Researcher: The target is the KRAB domain of human zinc finger protein 26: LSFKDISMEFTWDEWQLLDSTQKYLYRDVILENYHNLISVGYHGTKPDLIFKLEQGEDPWIINAKISRQSCP

The starting minibinder is: MSEKEIKEEAEKIAKEIADAVSSYVKSGDKLEAMKEVNNRIKYMRDNGYFGDEKSISDRKLYIRTFLIALMYVRKQ

Computed backbone of the complex, before any changes:
């Protein structure tokens, strides 16, 4: 049982398909799942996804084709 | 499919998945239930239940079904 088993990562395109309520639900569920994973003895490092959610950042993964921060 | 139809179908499928997972996984084992939801949703996608990955409507259905199923399992 790992964090990947209880989480789902979105590309930017997929993240854009969610409304604000669905985005909030995702954040709430994923953070809760991580805390539950810790409570049953998970000893891995904090996933980047969790760090992003805690910082209030969008949790989507980098598209190889499009990035806000690296577009030439 | 319209936005309303996608929401309704996603809720229906998600409820069915959550109910099945609750019957299969021991009550209170939320992490195993979440894992089982993931497995079932991915299985359905891989077998074409949600249709074409290139269709915006089909991707919306898949993603929303997944999120709603997680919500149901979390509430248990």
């Amino acid at each position: 049982l790992s964090f990947k088993d209880i989480s789902m990562e979105f590309t930017w395109d997929e993240w854009q398909l969610l409304d604000s309520t669905q985005k909030y639900l995702y954040r709430d569920v994923i953070l809760e799942n991580y805390h539950n994973l810790i409570s049953v003895g998970y000893h891995g490092t904090k996933p980047d996804l969790i760090f992003k959610l805690e910082q209030g950042e969008d949790p989507w993964i980098i598209n190889a084709k499009i990035s806000r921060q690296s577009c030439p | 499919m319209s936005e309303k139809e996608i929401k309704e179908e996603a809720e229906k499928i998600a409820k069915e998945i959550a109910d099945a997972v609750s019957s299969y996984v021991k009550s209170g084992d939320k992490l195993e239930a979440m894992k089982e939801v993931n497995n079932r949703i991915k299985y359905m996608r891989d077998n074409g239940y949600f249709g074409d990955e290139k269709s915006i409507s089909d991707r919306k259905l898949y993603i929303r079904t997944f999120l709603i199923a997680l919500m149901y399992v979390r509430k248990q």

Modeller: Every structure and every effect on binding here comes from computation, not experiment.

Researcher: The first mutant carries F66H and L70Y in binder helix 3, where F66 rests on target M8 and L70 on target V29. Would you expect it to destabilise the complex?

Modeller: No, the complex is likely stabilised, and both substitutions are kept. H66 still meets target M8, while Y70 spreads across target S7, M8, V29 and I30 and hydrogen-bonds to the S7 backbone. The ring's broader reach may explain the gain, though the two changes come together.

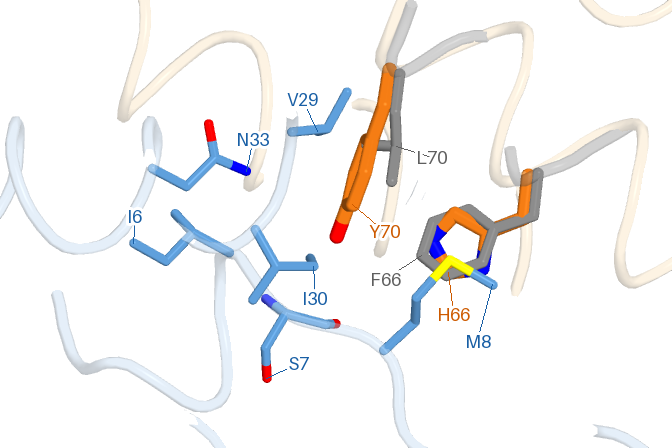
L70Y and F66H near target S7, M8, V29 and I30, with old side chains gray, new ones orange and target residues blue. The close-ups each come from a single predicted structure, whose polar contacts are dashed; the text follows the consensus of the predictions, so the two can differ.

Researcher: A20G alters a helix 1 residue with no lasting target contact, and Y70L removes that tyrosine. Is this mutant going to bind worse?

Modeller: Yes, far worse in the prediction, with no reliable bound arrangement. Losing the ring's contacts could be responsible, and glycine may also loosen the helix.

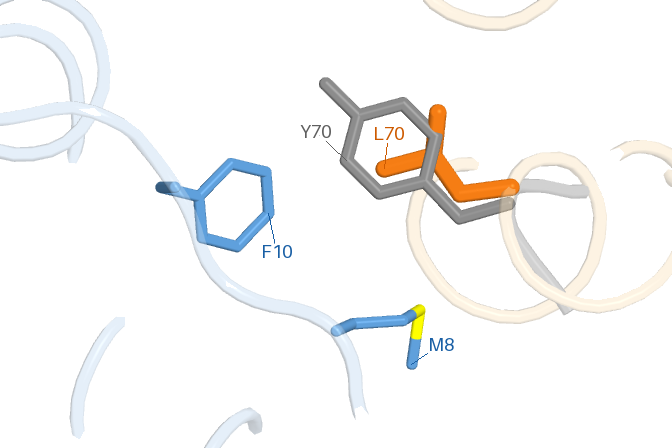
Y70L near target M8 and F10, with the old binder laid onto the new pose.

Researcher: Next come binder substitutions I6L, N38Q, Y62R and I68L. Of the old residues, only N38 in helix 2 holds the target, hydrogen-bonding to its backbone at K4, D5 and S7. Tighter or looser than the best design so far?

Modeller: Slightly tighter, as modelled, so all four carry forward. Q38 keeps those bonds and also leans on target D5, while R62 forms a salt bridge with target E14. Either could help; binder L6 and L68 make no steady contact.

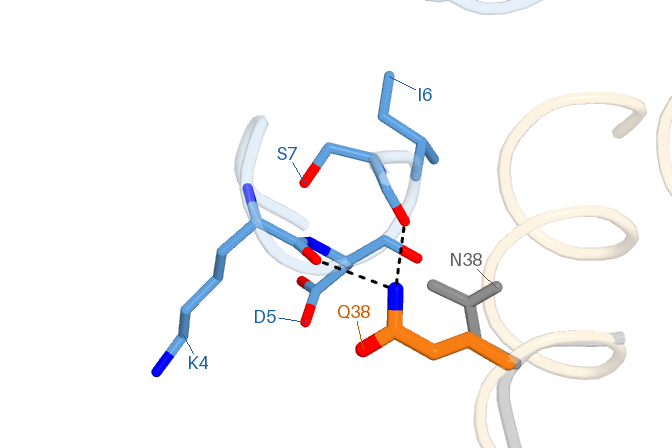
N38Q beside target K4, D5, I6 and S7.

Researcher: In helix 3, R59 pairs with target E14, L67 lies against target M8, Q22, L25 and Y26, and R74 pairs with target D28 and E32. Briefly: R59H, L67W, R74H and binding?

Modeller: They greatly impair predicted binding, and the binder has no dependable placement. The shorter, mostly neutral histidines probably give up salt bridges, and tryptophan may crowd the leucine's site.

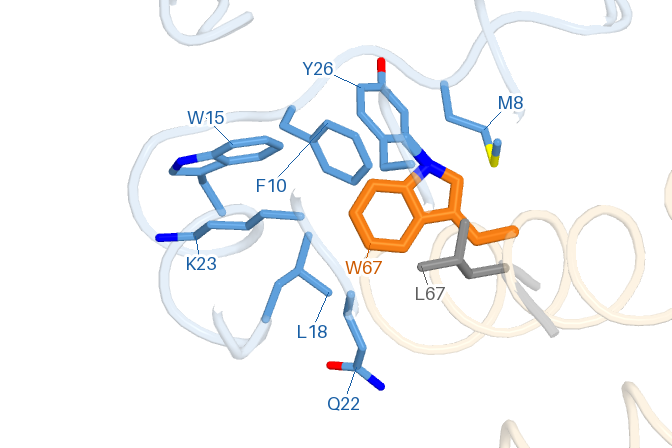
L67W among target M8, F10, L18, Q22 and Y26.

Researcher: Take S27K in helix 1 with I56A and D58A in helix 3. Binder I56 grazes target L17, and the others have no steady contact. Is this predicted to be an improvement?

Modeller: Yes, a slight one, and it becomes the best design so far. A56 still only grazes target L17 and the others gain no partner, so the contacts don't explain it.

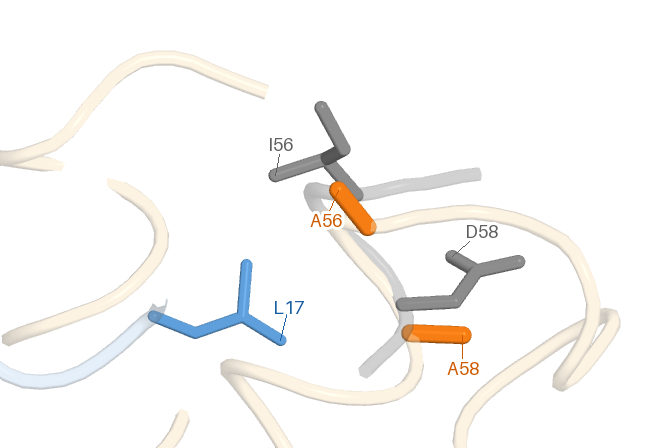
I56A and D58A with target L17.

Researcher: Binder R64 touches target Q22, and binder H66 touches target M8. Would you expect R64N with H66V to destabilise the complex?

Modeller: Yes, it is likely destabilised. N64 hydrogen-bonds to target Q22 and V66 still meets M8, but binder Q38 loses its bonds to the target's K4 and D5 backbone, and binder M34 leaves target I6. These helix 3 changes may disturb how helix 2 sits.

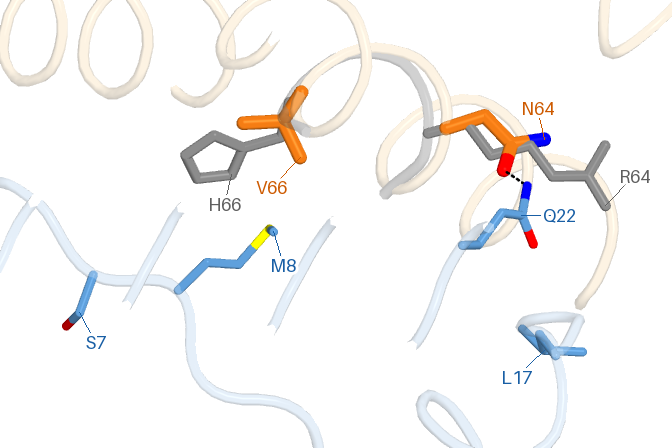
H66V and R64N near target S7, M8, L17 and Q22.

Researcher: Now Q38N, L61F, H66Y and Y70L. Binder Q38 grips the target backbone, L61 has no steady partner, H66 meets target M8, and Y70 covers target I6, M8, V29 and I30. Will this bind worse?

Modeller: Yes, it is predicted to. Y66 reaches target M8, F10 and Y26, but L70 retains only V29, and N38 lacks the bond to target K4. Those losses plausibly outweigh the added packing.

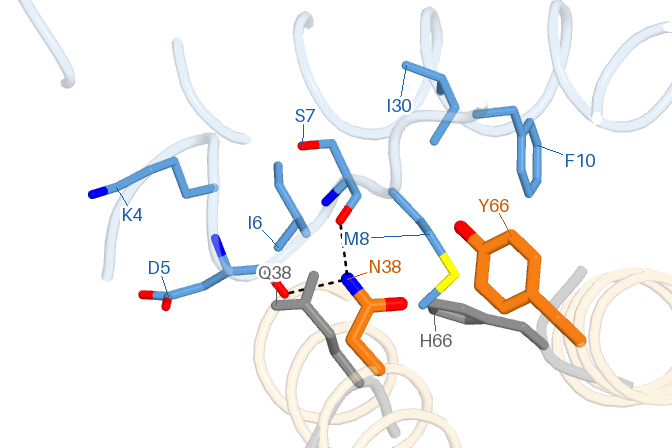
Q38N and H66Y with target K4, D5, S7, M8 and F10.

Researcher: E9K and A10V in helix 1 and K42E in helix 2 all replace residues without steady target contacts. Does this mutant bind more tightly or more loosely?

Modeller: More tightly, by prediction, and all three are kept. The new residues don't engage the target either, although binder R64 gains hydrogen bonds to target Q22 and the L17 backbone. Any benefit seems indirect, and its source is unclear.

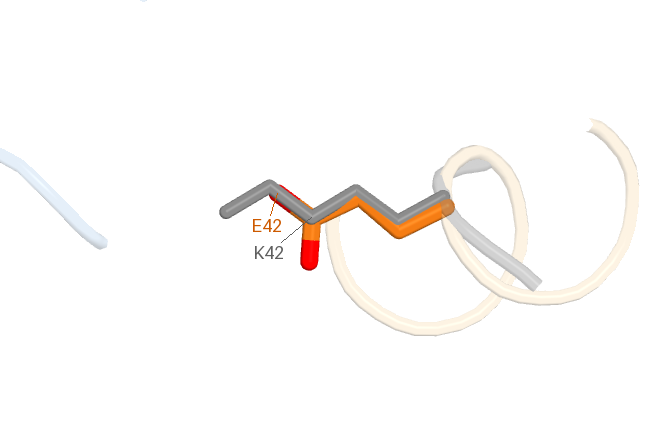
K42E, with no target residue close enough to be drawn.

Researcher: Consider again binder Q38 on the target backbone, L67 in the patch around target Y26, and R74 beside target D28 and E32. Briefly: Q38D, L67I, R74H and binding?

Modeller: They impair modelled binding. D38 bonds only to the backbone of target I6, and I67 trades target Q22 for L18. H74 hydrogen-bonds to target V29, E32 and N33 but forms no salt bridge. Losing that charge may matter, as may aspartate's inability to donate hydrogen bonds as glutamine does.

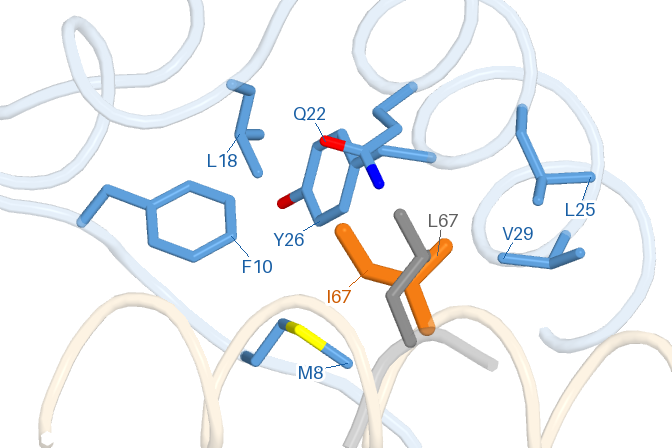
L67I among target M8, L18, Q22, L25 and Y26.

Researcher: Binder K35 rests on target D5, R62 pairs with target E14, and Y70 spans the patch around target M8 and V29. Is the K35N, R62H, Y70N mutant predicted to improve on the best design so far?

Modeller: No, it is a large step backward. N35 touches target L1 and D5, but H62 loses the salt bridge and N70 only skims the surface. Binder Q38 also loses bonds to target K4 and D5. A small polar side chain probably covers the tyrosine's hydrophobic site poorly.

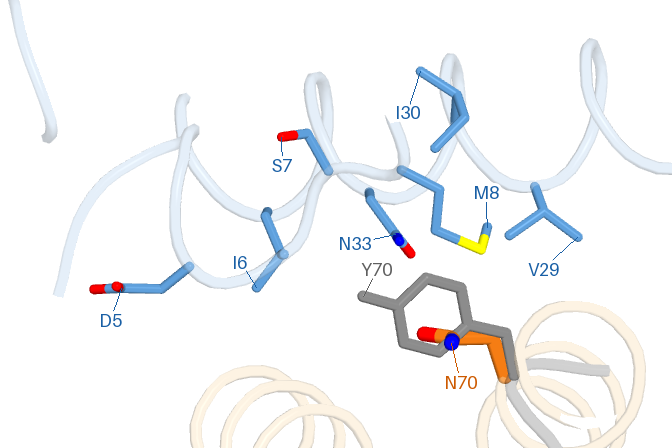
Y70N near target I6, S7, M8, V29, I30 and N33.

Researcher: Y70F alone removes the hydroxyl from the binder tyrosine, which hydrogen-bonds to the target's S7 backbone. Would you expect that to destabilise the complex?

Modeller: No, stability likely stays about the same, and Y70 remains in place. F70 loses the bond but still covers target I6, M8, V29 and I30. This suggests that the ring's packing supplies most of this position's value.

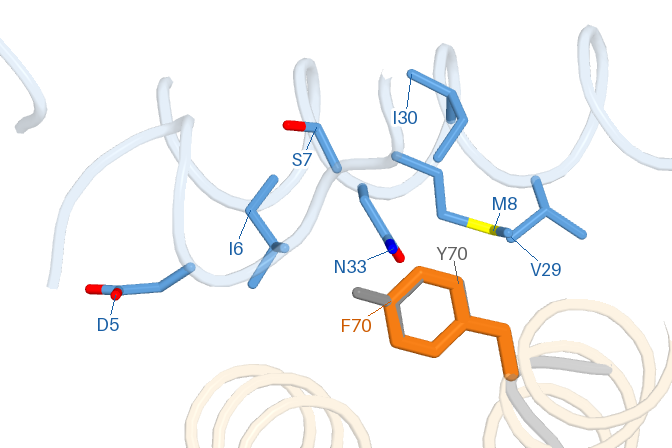
Y70F beside target I6, S7, M8, V29 and I30.

Researcher: The binder's own E32, in helix 2, just brushes target L1. Is E32A, together with Y70I at that aromatic site, going to bind worse?

Modeller: Yes, far worse, as computed. A32 has no steady contact, and I70 holds target M8 and V29 but loses I6, I30 and the S7 bond. Being hydrophobic seems insufficient here without a ring's reach, although E32A may contribute.

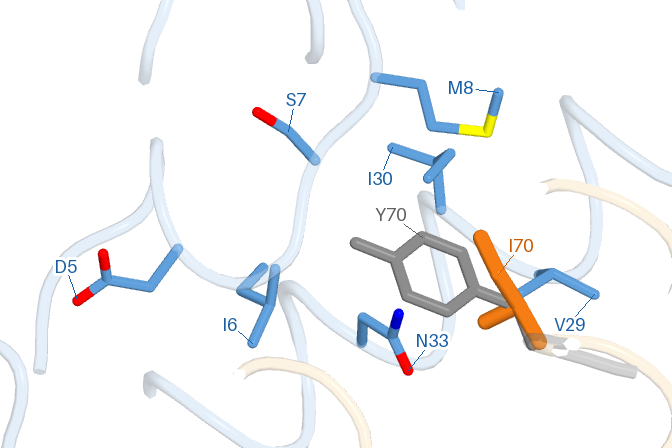
Y70I facing target I6, S7, M8, V29 and I30.

Researcher: M71E puts a charge in helix 3, where methionine lies against target L25 and V29. Tighter or looser?

Modeller: Tighter in the prediction, making this the best design so far. E71 touches only target L25, while binder L67 and R74 pick up target V29, and R74 loses its salt bridge to target D28. The neighbours may settle more favourably, but the contacts give no clear explanation.

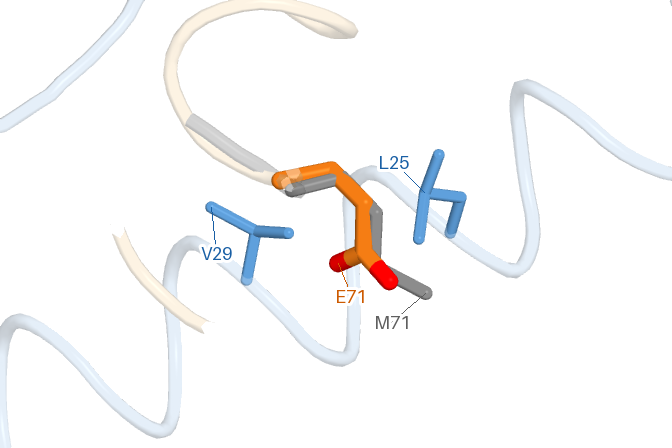
M71E beside target L25 and V29.

Researcher: Binder E32 now rests on target L1, M34 on target I6 and N33, and Y70 on its hydrophobic patch. Briefly: E32A, M34F, Y70I and binding?

Modeller: They severely impair predicted binding. F34 keeps methionine's partners, but A32 loses contact, I70 again reaches only target M8 and V29, and binder Q38 loses its bond to target S7. The missing ring at 70 is a likely cause, and M34F can't be judged separately.

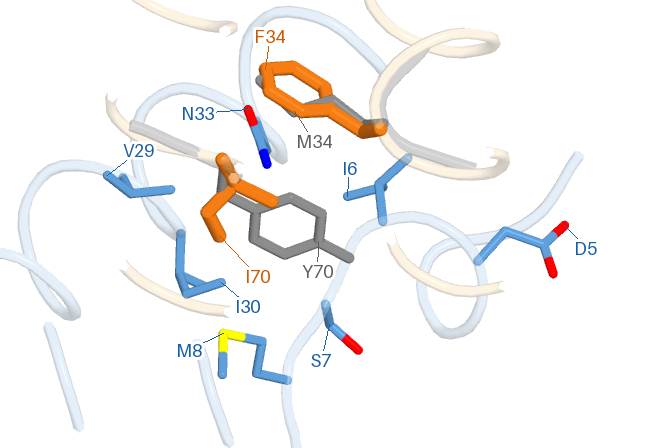
Y70I and M34F near target I6, M8, V29, I30 and N33.

Researcher: What about M34Y, R59I and L67H? Binder M34 touches target I6 and N33, R59 touches target E14, and L67 sits among target M8, Q22, L25, Y26 and V29. Is an improvement predicted?

Modeller: No, a large step backward, with the binding geometry too uncertain to assign contacts. Polar histidine may suit the leucine's largely hydrophobic site badly, though either accompanying substitution could also hurt.

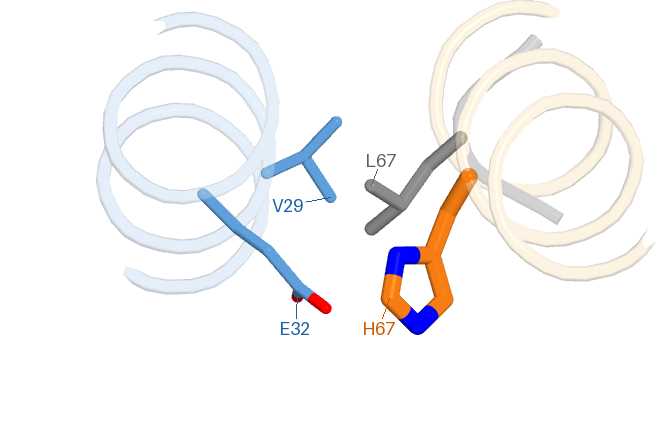
L67H near target V29 and E32, with the old binder laid onto the new pose.

Researcher: Another mutant combines M34F, K35R, I63K and Y70L. Binder M34 and Y70 both touch target I6, K35 meets target L1 and D5, and I63 nestles against target F10, E14 and L18. Would you expect destabilisation?

Modeller: Yes, the complex is likely much less stable, and no trustworthy pose emerges. Placing a charge against target F10 and L18 while removing the ring at binder position 70 could spoil both hydrophobic sites.

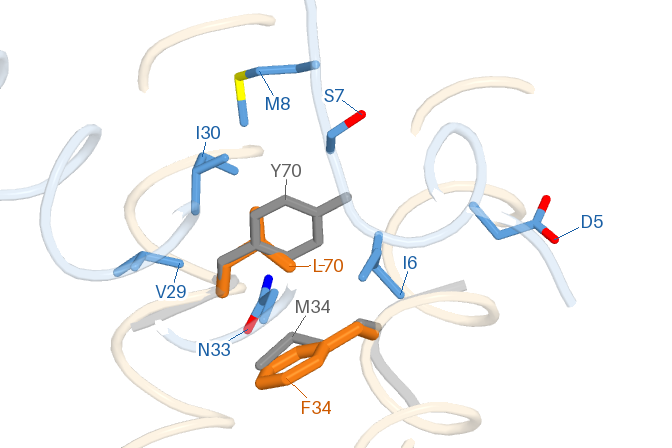
Y70L and M34F with target I6, M8, V29, I30 and N33.

Researcher: H66F alone restores the starting phenylalanine where the binder's histidine meets target M8. Will it bind worse?

Modeller: Yes, worse, as modelled. F66 still meets target M8, while binder E32 loses target L1 and binder L67 loses target V29. Histidine is preferred in this setting, though the local contact doesn't reveal why.

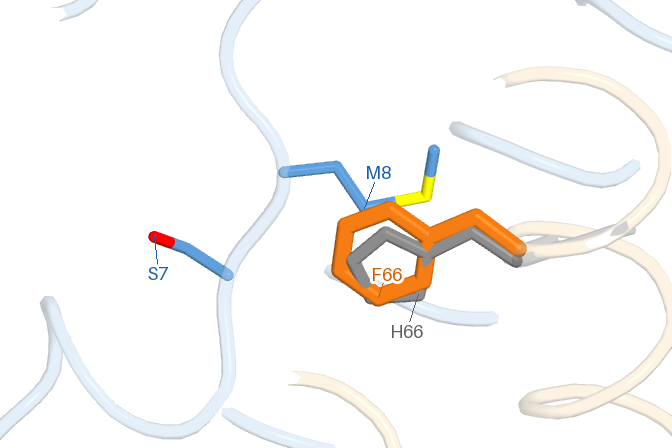
H66F beside target S7 and M8.

Researcher: Binder R74 lies against target V29 and forms a salt bridge with target E32. Does R74K bind more tightly or more loosely?

Modeller: More loosely, by prediction, even though K74 keeps those contacts and adds a salt bridge to target D28. Elsewhere, binder R64 loses its hydrogen bond to target Q22, and binder E53 approaches the like-charged target E14. Those shifts might contribute, but the cause is uncertain.

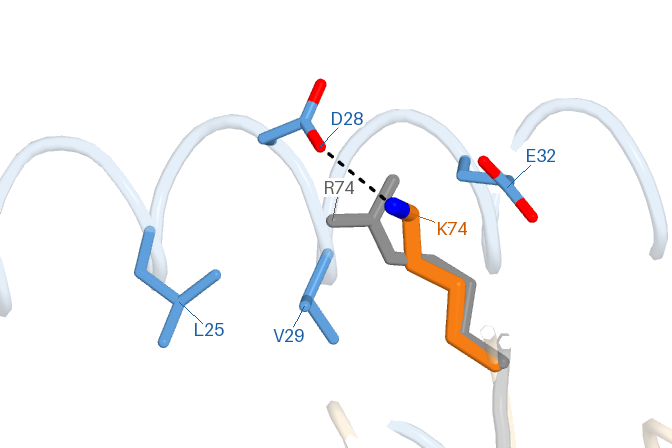
R74K near target L25, D28, V29 and E32.

Researcher: Consider L31V, K35R, A56N and R74A. In helix 2, L31 touches target L1, I6, N36 and L37, and K35 touches target L1 and D5. Binder A56 grazes target L17, and R74 pairs with target E32. Is this predicted to be an improvement?

Modeller: No, a large step backward. V31 trades target I6 for V40, R35 loses target L1, and N56 settles against target L17. A74 hardly reaches target E32 and cannot form a salt bridge, which may account for part of the decline.

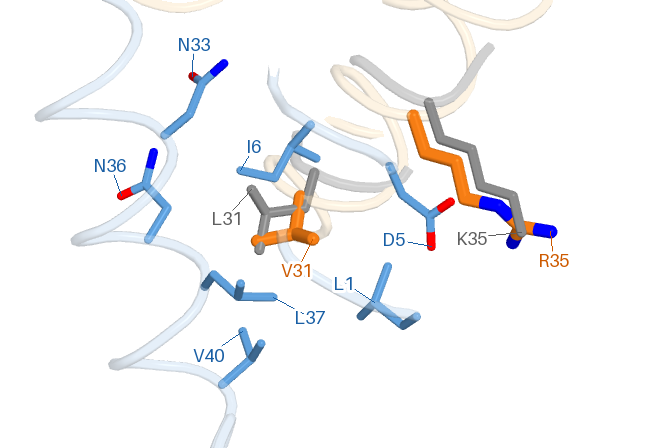
L31V and K35R near target L1, D5, I6, N36, L37 and V40.

Researcher: Which design is best overall?

Modeller: The one completed by M71E, which is predicted to bind far better than the start. It also carries I6L, E9K, A10V, S27K, N38Q, K42E, I56A, D58A, Y62R, F66H, I68L and L70Y.

Its sequence is: MSEKELKEKVEKIAKEIADAVSSYVKKGDKLEAMKEVQNRIEYMRDNGYFGDEKSASARKLRIRTHLLAYEYVRKQ

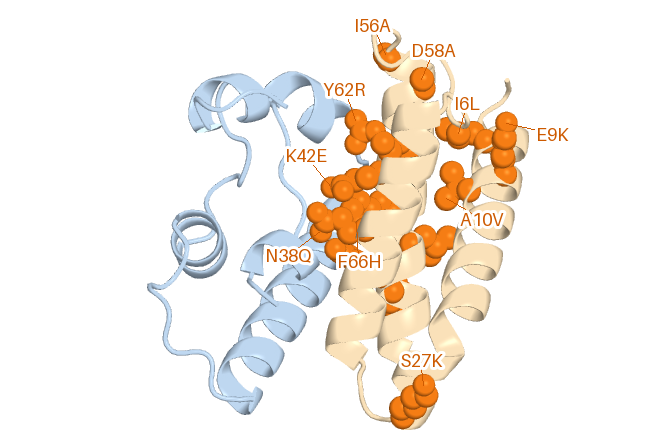
The whole final complex, with the target pale blue, the binder pale orange and side chains that differ from the start as orange spheres.

Researcher: What does this target want from a binder?

Modeller: The predictions favour a hydrophobic face on helices 2 and 3, edged with polar contacts. The clearest preference is an aromatic ring at binder position 70, covering target I6, M8, V29 and I30, with tyrosine and phenylalanine about equal. Alongside it, binder L67 lies against target L25 and Y26, I63 against target F10 and L18, and L31 and M34 against target I6, though these positions change only in combinations.

Among the binder's polar residues, single substitutions favour histidine over phenylalanine at 66, glutamate over methionine at 71, and arginine over lysine at 74, facing target E32. Less direct evidence supports glutamine at 38 for the target's K4, D5 and S7 backbone, arginine at 62 for target E14, and arginine at 64 for target L17 and Q22.

The predictions disfavour designs with leucine, isoleucine or asparagine at 70. More tentatively, they argue against a bulky or polar residue at 67, a charge at 63, aspartate at 38 and a short side chain at 74.